# Side-chain substitutions in a minibinder against a MarR family regulator

The binder covered a mostly helical surface on a MarR family DNA-binding transcriptional regulator from Eubacteriales. This surface mixed nonpolar side chains and glycines with charged residues and exposed backbone groups.

Target sequence: MEQDQNPEFQQSWSKDSERVVSLFKAIHKVYRDQIYKKSRQYGFTGPQIGLIMGLHKNPFSTLNELSECLGLSKSTVSGIVDRLVCQGVVIREIPESNRRIVRLSLSPEWQKNNAINELMNKYIYDTLKNASEEEMEKIISGLEILYSLISKGES

Starting binder, 67 residues in three helices: SDGFFAFQTFFIVQIMEDAAKKYPKARELLERYYKIKEKYEKTGGSKKELFFAVQALYYMTFFLLDQ

This is the structural model for those sequences.
């Protein structure tokens, strides 16, 4: 029965801080799982979703940039890209300004049916739509307080 | 804002520390992130490089779901 722990982990506020961290981790997991569940309905694997999300955030990336962003080898990323190009989700472009560089983006045609919004955002909006006025007020107030505390820490 | 980025990064790192207990690839990406973070703090290195290292941690969670 020996401890060499930081004394601050023994304070009551550190237990509440752990609960806040655990809630954020749990909420993040639920959101991620819902994106994955939705993506499986479209026939996408986890790696494919990661690449789609990466290109959504960083359009016109090179293969090297995607490899770094996703933390995967170029050969692995290339294979995922090939599959998504065949499915009409990703397009390859060769800029007129530099014909030696291939850049990757999400297909505008694939995106025009709100595909990326359906995949990423609809769950959040549908969930929040079901909140009561009281529940929404509590959520917003709690998040505003947390944001304020984070901002004070920066100064 | 930088404060919010730091806050989000903290949670992503905690999730990946939990994952690294089971998945060597998660440990590998975390160690890469820590090295890039240390470099950034010491020399003011590329903010883009740090941002990509954090993104790699985040997107790895989708690859682990296929396990």
């Amino acid at each position: 029965m020996e401890q060499d722990q930081n004394p601050e982990f023994q304070q009551s506020w550190s237990k509440d801080s752990e609960r806040v961290v655990s809630l954020f981790k749990a909420i993040h997991k639920v959101y991620r799982d819902q994106i994955y569940k939705k993506s499986r309905q479209y026939g996408f694997t986890g790696p494919q979703i990661g690449l789609i999300m990466g290109l959504h955030k960083n359009p016109f990336s090179t293969l090297n940039e995607l490899s770094e962003c996703l933390g995967l080898s170029k050969s692995t990323v290339s294979g995922i890209v090939d599959r998504l190009v065949c499915q009409g989700v990703v397009i390859r472009e060769i800029p007129e300004s530099n014909r030696r560089i291939v850049r990757l983006s999400l297909s505008p045609e694939w995106q025009k049916n709100n595909a990326i919004n359906e995949l990423m955002n609809k769950y959040i909006y549908d969930t929040l739509k079901n909140a009561s006025e009281e529940e929404m007020e509590k959520i917003i107030s709690g998040l505003e307080i947390l944001y304020s505390l984070i901002s004070k820490g920066e100064s | 804002s930088d404060g919010f980025f730091a806050f989000q990064t903290f949670f992503i790192v905690q999730i990946m520390e939990d994952a690294a207990k089971k998945y060597p690839k998660a440990r590998e990406l975390l160690e890469r992130y820590y090295k890039i973070k240390e470099k950034y703090e010491k020399t003011g290195g590329s903010k883009k490089e740090l941002f990509f290292a954090v993104q790699a941690l985040y997107y790895m969670t989708f690859f682990l779901l296929d396990q």

All structures and binding effects were computed, and none was tested by experiment.

Binder helix 1 lay against target V21, F24, K25 and H28, while helix 3 stretched from target C69 across M53 to Y36. Each mutant was made from the baseline, the best design so far, and compared with it. Substitutions were carried forward only where stated.

## L29P and D66N

The first mutant changed L to P at position 29, which grazed target G71, and D to N at position 66, which hydrogen-bonded to target Y36 and the G46 backbone. Predicted affinity was lower, and the binder could not be placed reliably. Proline lacks a backbone amide hydrogen and may have disrupted helix 2.

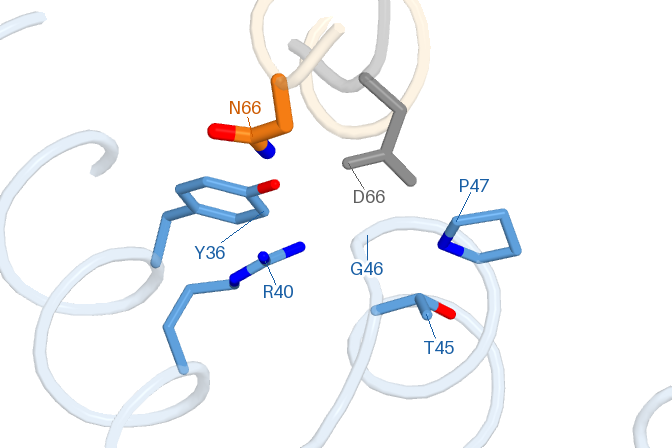
D66N overlaid on the baseline pose near target Y36 and G46, with the old side chain gray, the new one orange and target residues blue. Only one of the repeated predictions is pictured each time, with dashes for its possible hydrogen bonds; the text goes by what most predictions agree on, which may be fewer bonds.

## F52D and D66N

D to N at position 66 was next paired with F to D at position 52, whose ring rested on target C69. The pair was predicted to be tolerated, with little net change. Binder D52 scarcely reached C69, but N66 still bonded to target Y36, and binder F63 gained contacts with target L70 and I80, perhaps compensating.

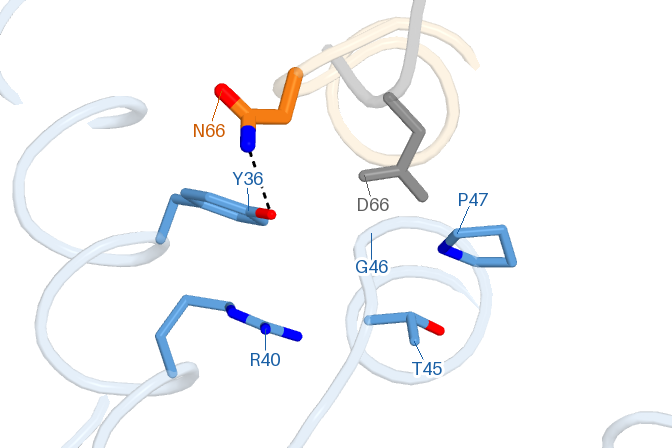
D66N beside target Y36, G46 and P47.

## G3D and Q55L

G to D at position 3, at the fringe of target I150, accompanied Q to L at position 55, which hydrogen-bonded to target N58 and touched C69. Predicted affinity fell sharply, and no dependable binding mode emerged. Leucine could not supply that hydrogen bond, although the aspartate may also have contributed.

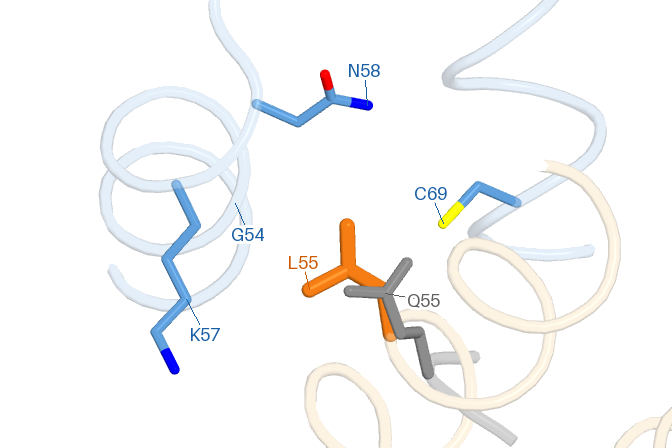
Q55L near target K57, N58 and C69.

## F63S and L65I

This mutant changed F to S at position 63, which lay against target P47 and L72, and L to I at position 65, which met target R32 and Y36. The pair was predicted to be severely damaging. The binder's placement became uncertain, possibly because serine removed a broad packing surface while branched isoleucine suited the helix less well.

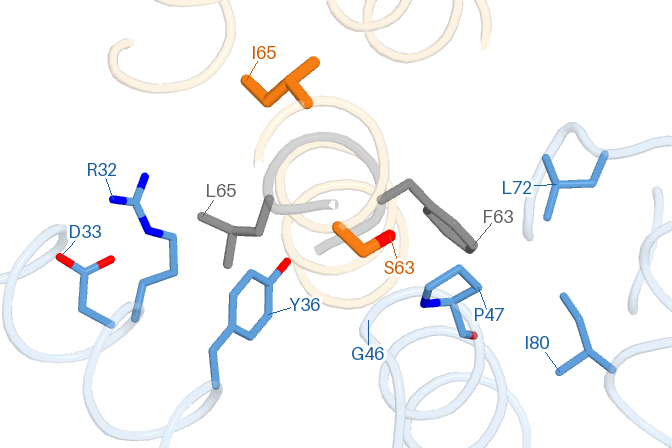
F63S and L65I with target R32, Y36, P47 and L72.

## F7Y and Y59R

F to Y at position 7 altered a contact with target F24, L146 and I150, and Y to R at position 59 one with target M53, G54 and L70. Predicted affinity was essentially unchanged. Binder Y7 met target Y147 and I150, while R59 lay along target G50, M53 and L70 and bonded to the M53 backbone. Arginine's long stem probably replaced some of the ring's packing.

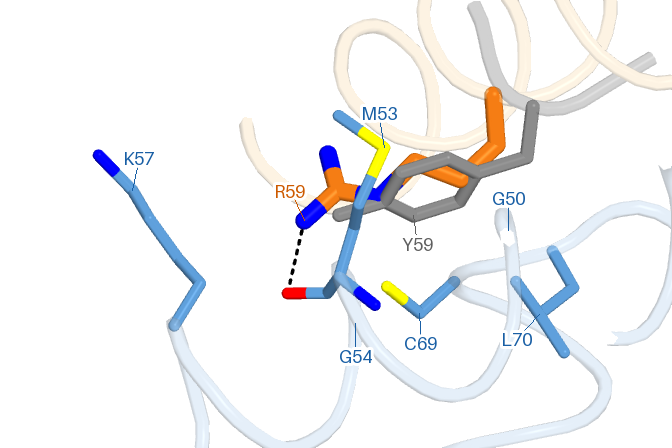
Y59R among target G50, M53 and L70.

## Q55E and F63Y

Q to E at position 55, beside target N58 and C69, was combined with F to Y at position 63, against target P47 and L72. The modelled interface improved greatly, and both substitutions entered the baseline. Binder E55 kept the earlier contacts and added a salt bridge to target K57, while Y63 stayed on P47. The charge pair was a plausible cause, though neither substitution was tested alone.

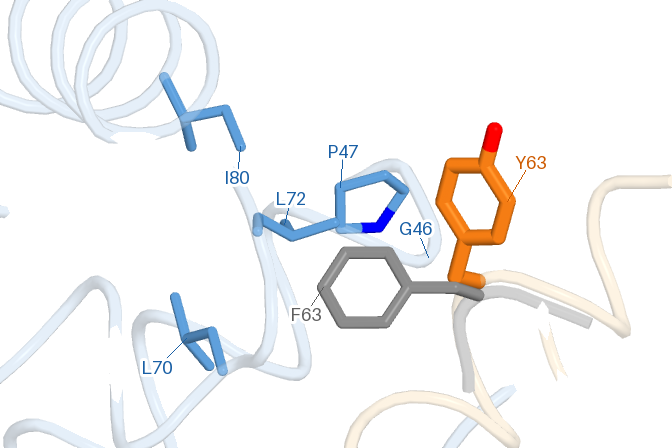
F63Y near target P47, L70 and L72.

## R32K and D66S

R to K at position 32 replaced a binder residue bonded to the target E68 backbone, and D to S at position 66 replaced the partner of target Y36 and G46. Predicted affinity was much lower. Binder K32 found no lasting contact, S66 only brushed G46, and helix 1 lost packing on target V21 and K29. The shorter side chains probably could not reach their partners.

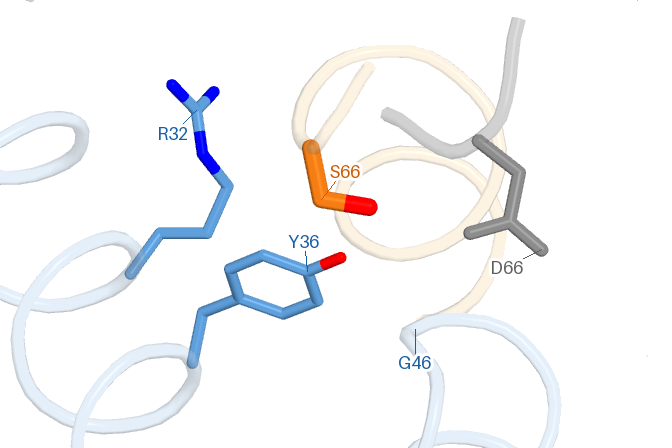
D66S near target Y36 and G46, with the baseline binder overlaid on the mutant's pose.

## I15W and Y59F

I to W at position 15, which touched target K25, H28 and K29, came with Y to F at position 59, which covered target G50, M53, G54, C69 and L70. The modelled interface deteriorated. Binder W15 met target R32 instead, and F59 lost C69. Tryptophan may have been too bulky for the original site, or the missing hydroxyl may have mattered.

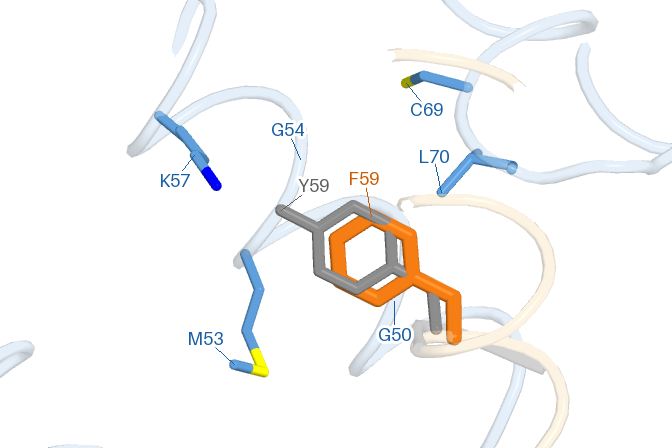
Y59F with target G50, M53, C69 and L70.

## E55I and Y58F

Here E to I at position 55, the partner of target K57, N58 and C69, joined Y to F at position 58, which rested on target H28 and M53. A large loss of affinity was predicted, with no trustworthy model of the complex. Isoleucine's inability to form a salt bridge or side-chain hydrogen bond offered one explanation.

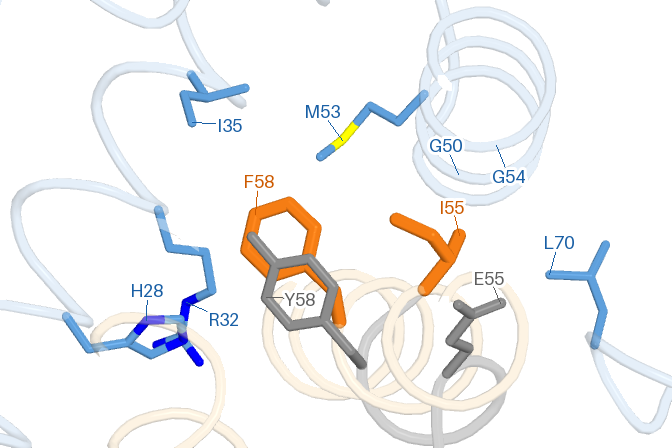
E55I and Y58F, shown with target H28, M53 and G54.

## F52L and Y59F

F to L at position 52, which now spanned target E65, E68 and C69, was paired with Y to F at position 59, over target M53 and its neighbours. The combination was predicted to be damaging. Binder L52 made only glancing contacts, F59 lost target G50, and binder K48 lost its salt bridge to target E65. Both F59 mutants fared worse, suggesting a role for the hydroxyl without proving one.

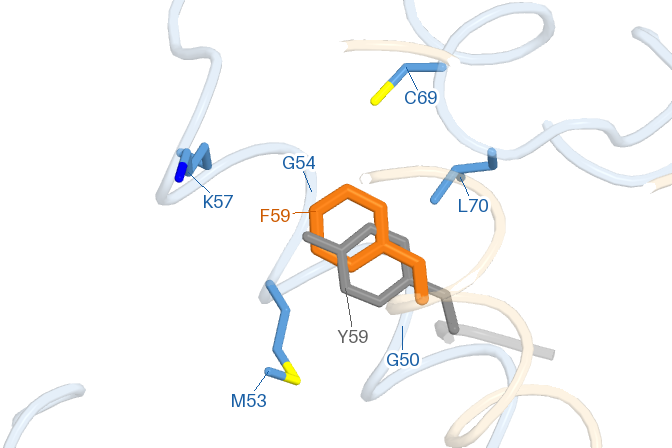
Y59F beside target M53, G54 and L70.

## E55D and A56G

E to D at position 55 shortened the partner of target K57 and N58, and A to G at position 56 altered a residue bonded to target C69, backbone to backbone. The modelled interface deteriorated markedly. Binder D55 kept the salt bridge but lost N58, and G56 lost its bond. Charge alone seemed insufficient, with reach or helix rigidity probably also needed.

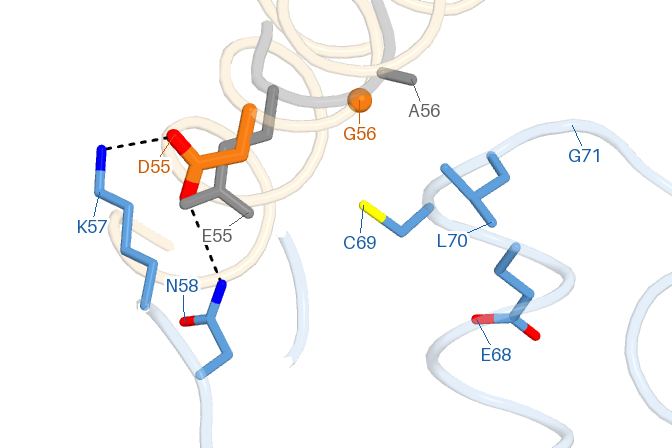
E55D and A56G near target K57, N58 and C69.

## F11L and F52Y

This mutant changed F to L at position 11, which contacted target V21, F24 and K25, and F to Y at position 52, over target E65, E68 and C69. Predicted affinity was higher, and both substitutions joined the baseline. Binder L11 kept only F24, while Y52 retained all three partners. Tyrosine may have suited this polar edge, but the contacts did not explain the gain.

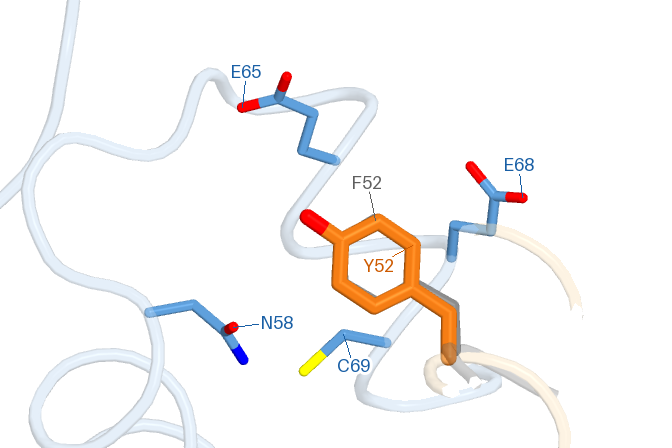
F52Y against target E65, E68 and C69.

## I15E and A56N

I to E at position 15, against target K25 and H28, accompanied A to N at position 56, bonded to the target C69 backbone. Predicted affinity dropped steeply. Binder E15 formed a salt bridge with target R32, and N56 bonded to the backbone of target E68 and G71. These apparently could not offset the loss of the original contacts and of the binder's links to target E65 and, through binder R32, E68.

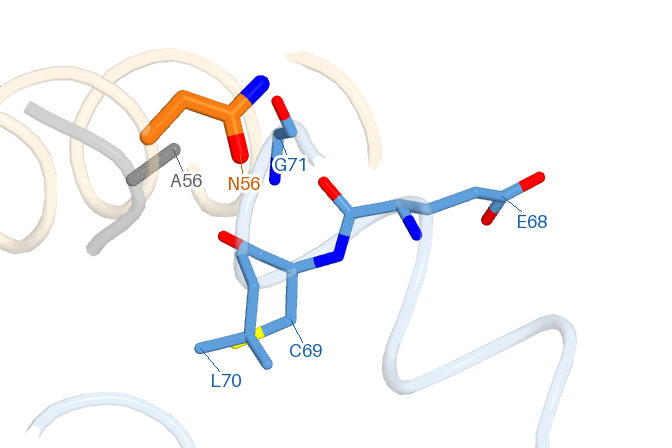
A56N beside target E68, C69 and G71.

## Y59L and D66N

Y to L at position 59 removed the ring spanning target G50, M53, G54, C69 and L70, while D to N at position 66 neutralized the partner of target Y36 and G46. The pair was predicted to be highly damaging and left the binding mode unresolved. Since N66 had once been tolerated, leucine's shorter reach was the likelier cause.

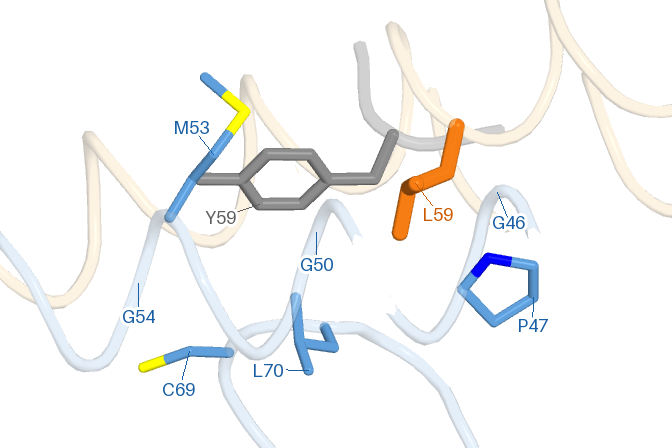
Y59L among target G50, M53, G54 and L70.

## Y52W and A56Y

Y to W at position 52, over target E65, E68 and C69, was combined with A to Y at position 56, next to the target C69 backbone. The modelled interface deteriorated greatly. The binder shifted, bringing W52 to target N58 and Y56 to target G54, C69 and L70, without the backbone bond. The added bulk probably prevented the earlier close approach.

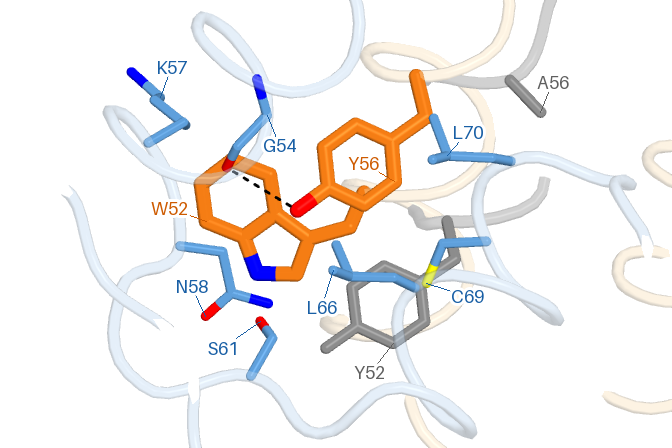
Y52W and A56Y with target G54, N58, C69 and L70.

## F4P and D66N

F to P at position 4, which lay on target Y147 and I150, came with D to N at position 66, bonded to target Y36 and G46. Predicted affinity was far lower. Binder P4 kept only I150, and N66 held Y36 but lost G46. Proline may have distorted the start of helix 1, compounding the lost contacts.

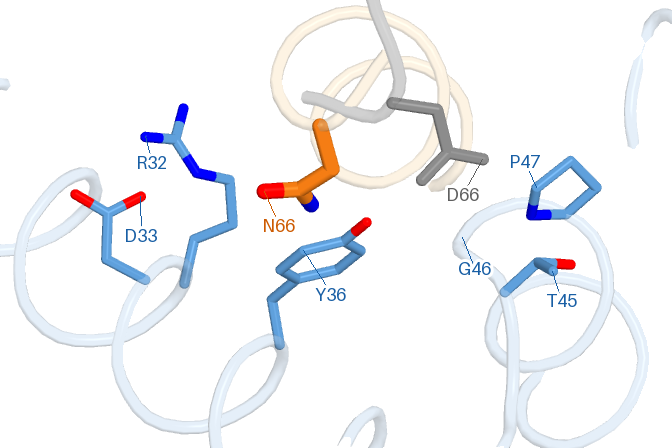
D66N near target D33, Y36 and G46.

## Y63L and D66V

Y to L at position 63 replaced a residue that now touched target G46, P47 and L72 and bonded to the L70 backbone. D to V at position 66 replaced the partner of target Y36 and G46. Together they were predicted to be very damaging. Binder L63 still met G46 and P47, and V66 met Y36, but neither side chain could hydrogen-bond, which likely contributed.

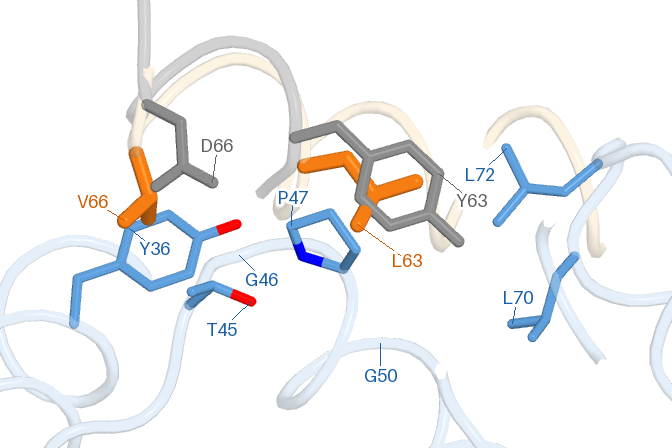
Y63L and D66V with target Y36, G46, P47 and L70.

## F4L and T61Q

F to L at position 4, against target Y147 and I150, was paired with T to Q at position 61, which scarcely reached target H28 and R32. The pair was predicted to be advantageous and passed into the baseline. Binder Q61 packed against and hydrogen-bonded to both residues, probably owing to its greater length. Binder L4 made little contact, but the nearby backbone bonded to target E154, so either substitution could have helped.

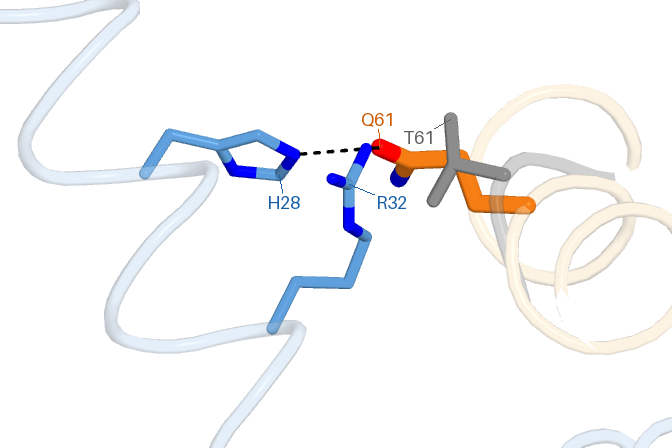
T61Q beside target H28 and R32.

## F7M and E55W

F to M at position 7, on target F24 and I150, accompanied E to W at position 55, the partner of target K57 and N58. Predicted affinity fell substantially. Binder M7 kept both contacts, whereas W55 lay against target K57, N58 and C69 without the salt bridge or hydrogen bond. Those losses seemed the likeliest cause.

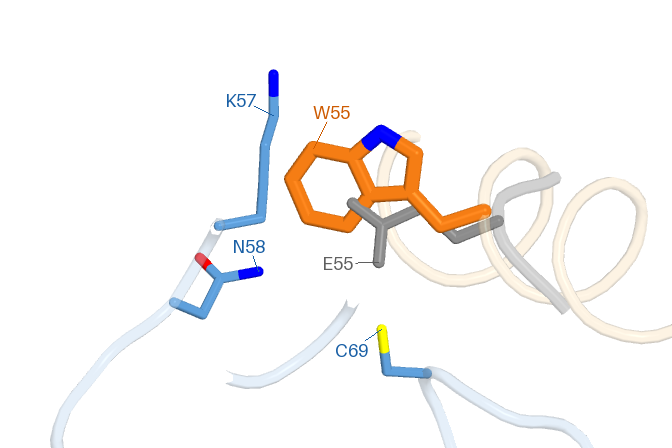
E55W near target K57, N58 and C69.

## What this target wants from a binder

The best design carried F4L, F11L, F52Y, Q55E, T61Q and F63Y. Its interface was modelled with confidence, and its predicted affinity was far higher than at the start.

Final binder: SDGLFAFQTFLIVQIMEDAAKKYPKARELLERYYKIKEKYEKTGGSKKELFYAVEALYYMQFYLLDQ

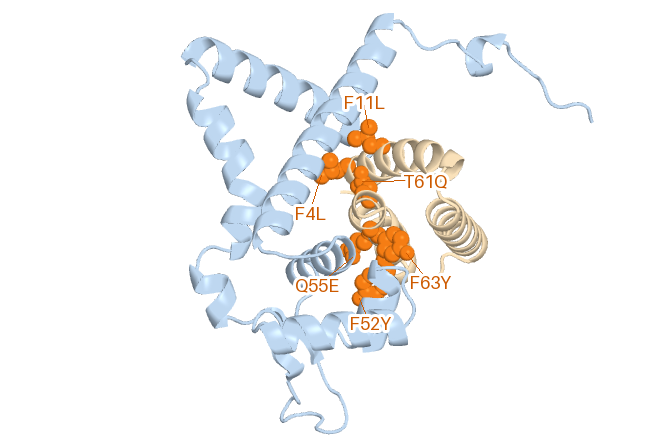
The final complex, with the target pale blue, the binder pale orange and substituted side chains as orange spheres.

The predictions favored an interface carried by helix 3, with aromatic binder residues Y59, F62 and Y63 covering the target around P47, G50 and M53, although arginine was tolerated at 59 in one pairing. Around them, the preferred side chains were polar and long enough to reach their partners: glutamate at 55 for target K57 and N58, glutamine at 61 for target H28 and R32, and aspartate at 66 for target Y36 and G46. Tyrosine at 52 and a small alanine at 56 suited the edge near target C69, while nonpolar residues at 7, 11 and 15 held helix 1 against the target around F24.

The predictions disfavored helical prolines, nonpolar residues at 55, glycine or larger residues at 56, tryptophan or glutamate at 15, and small replacements for the rings at 59 and 63. Because every mutant carried two substitutions, these preferences at single positions remained inferences.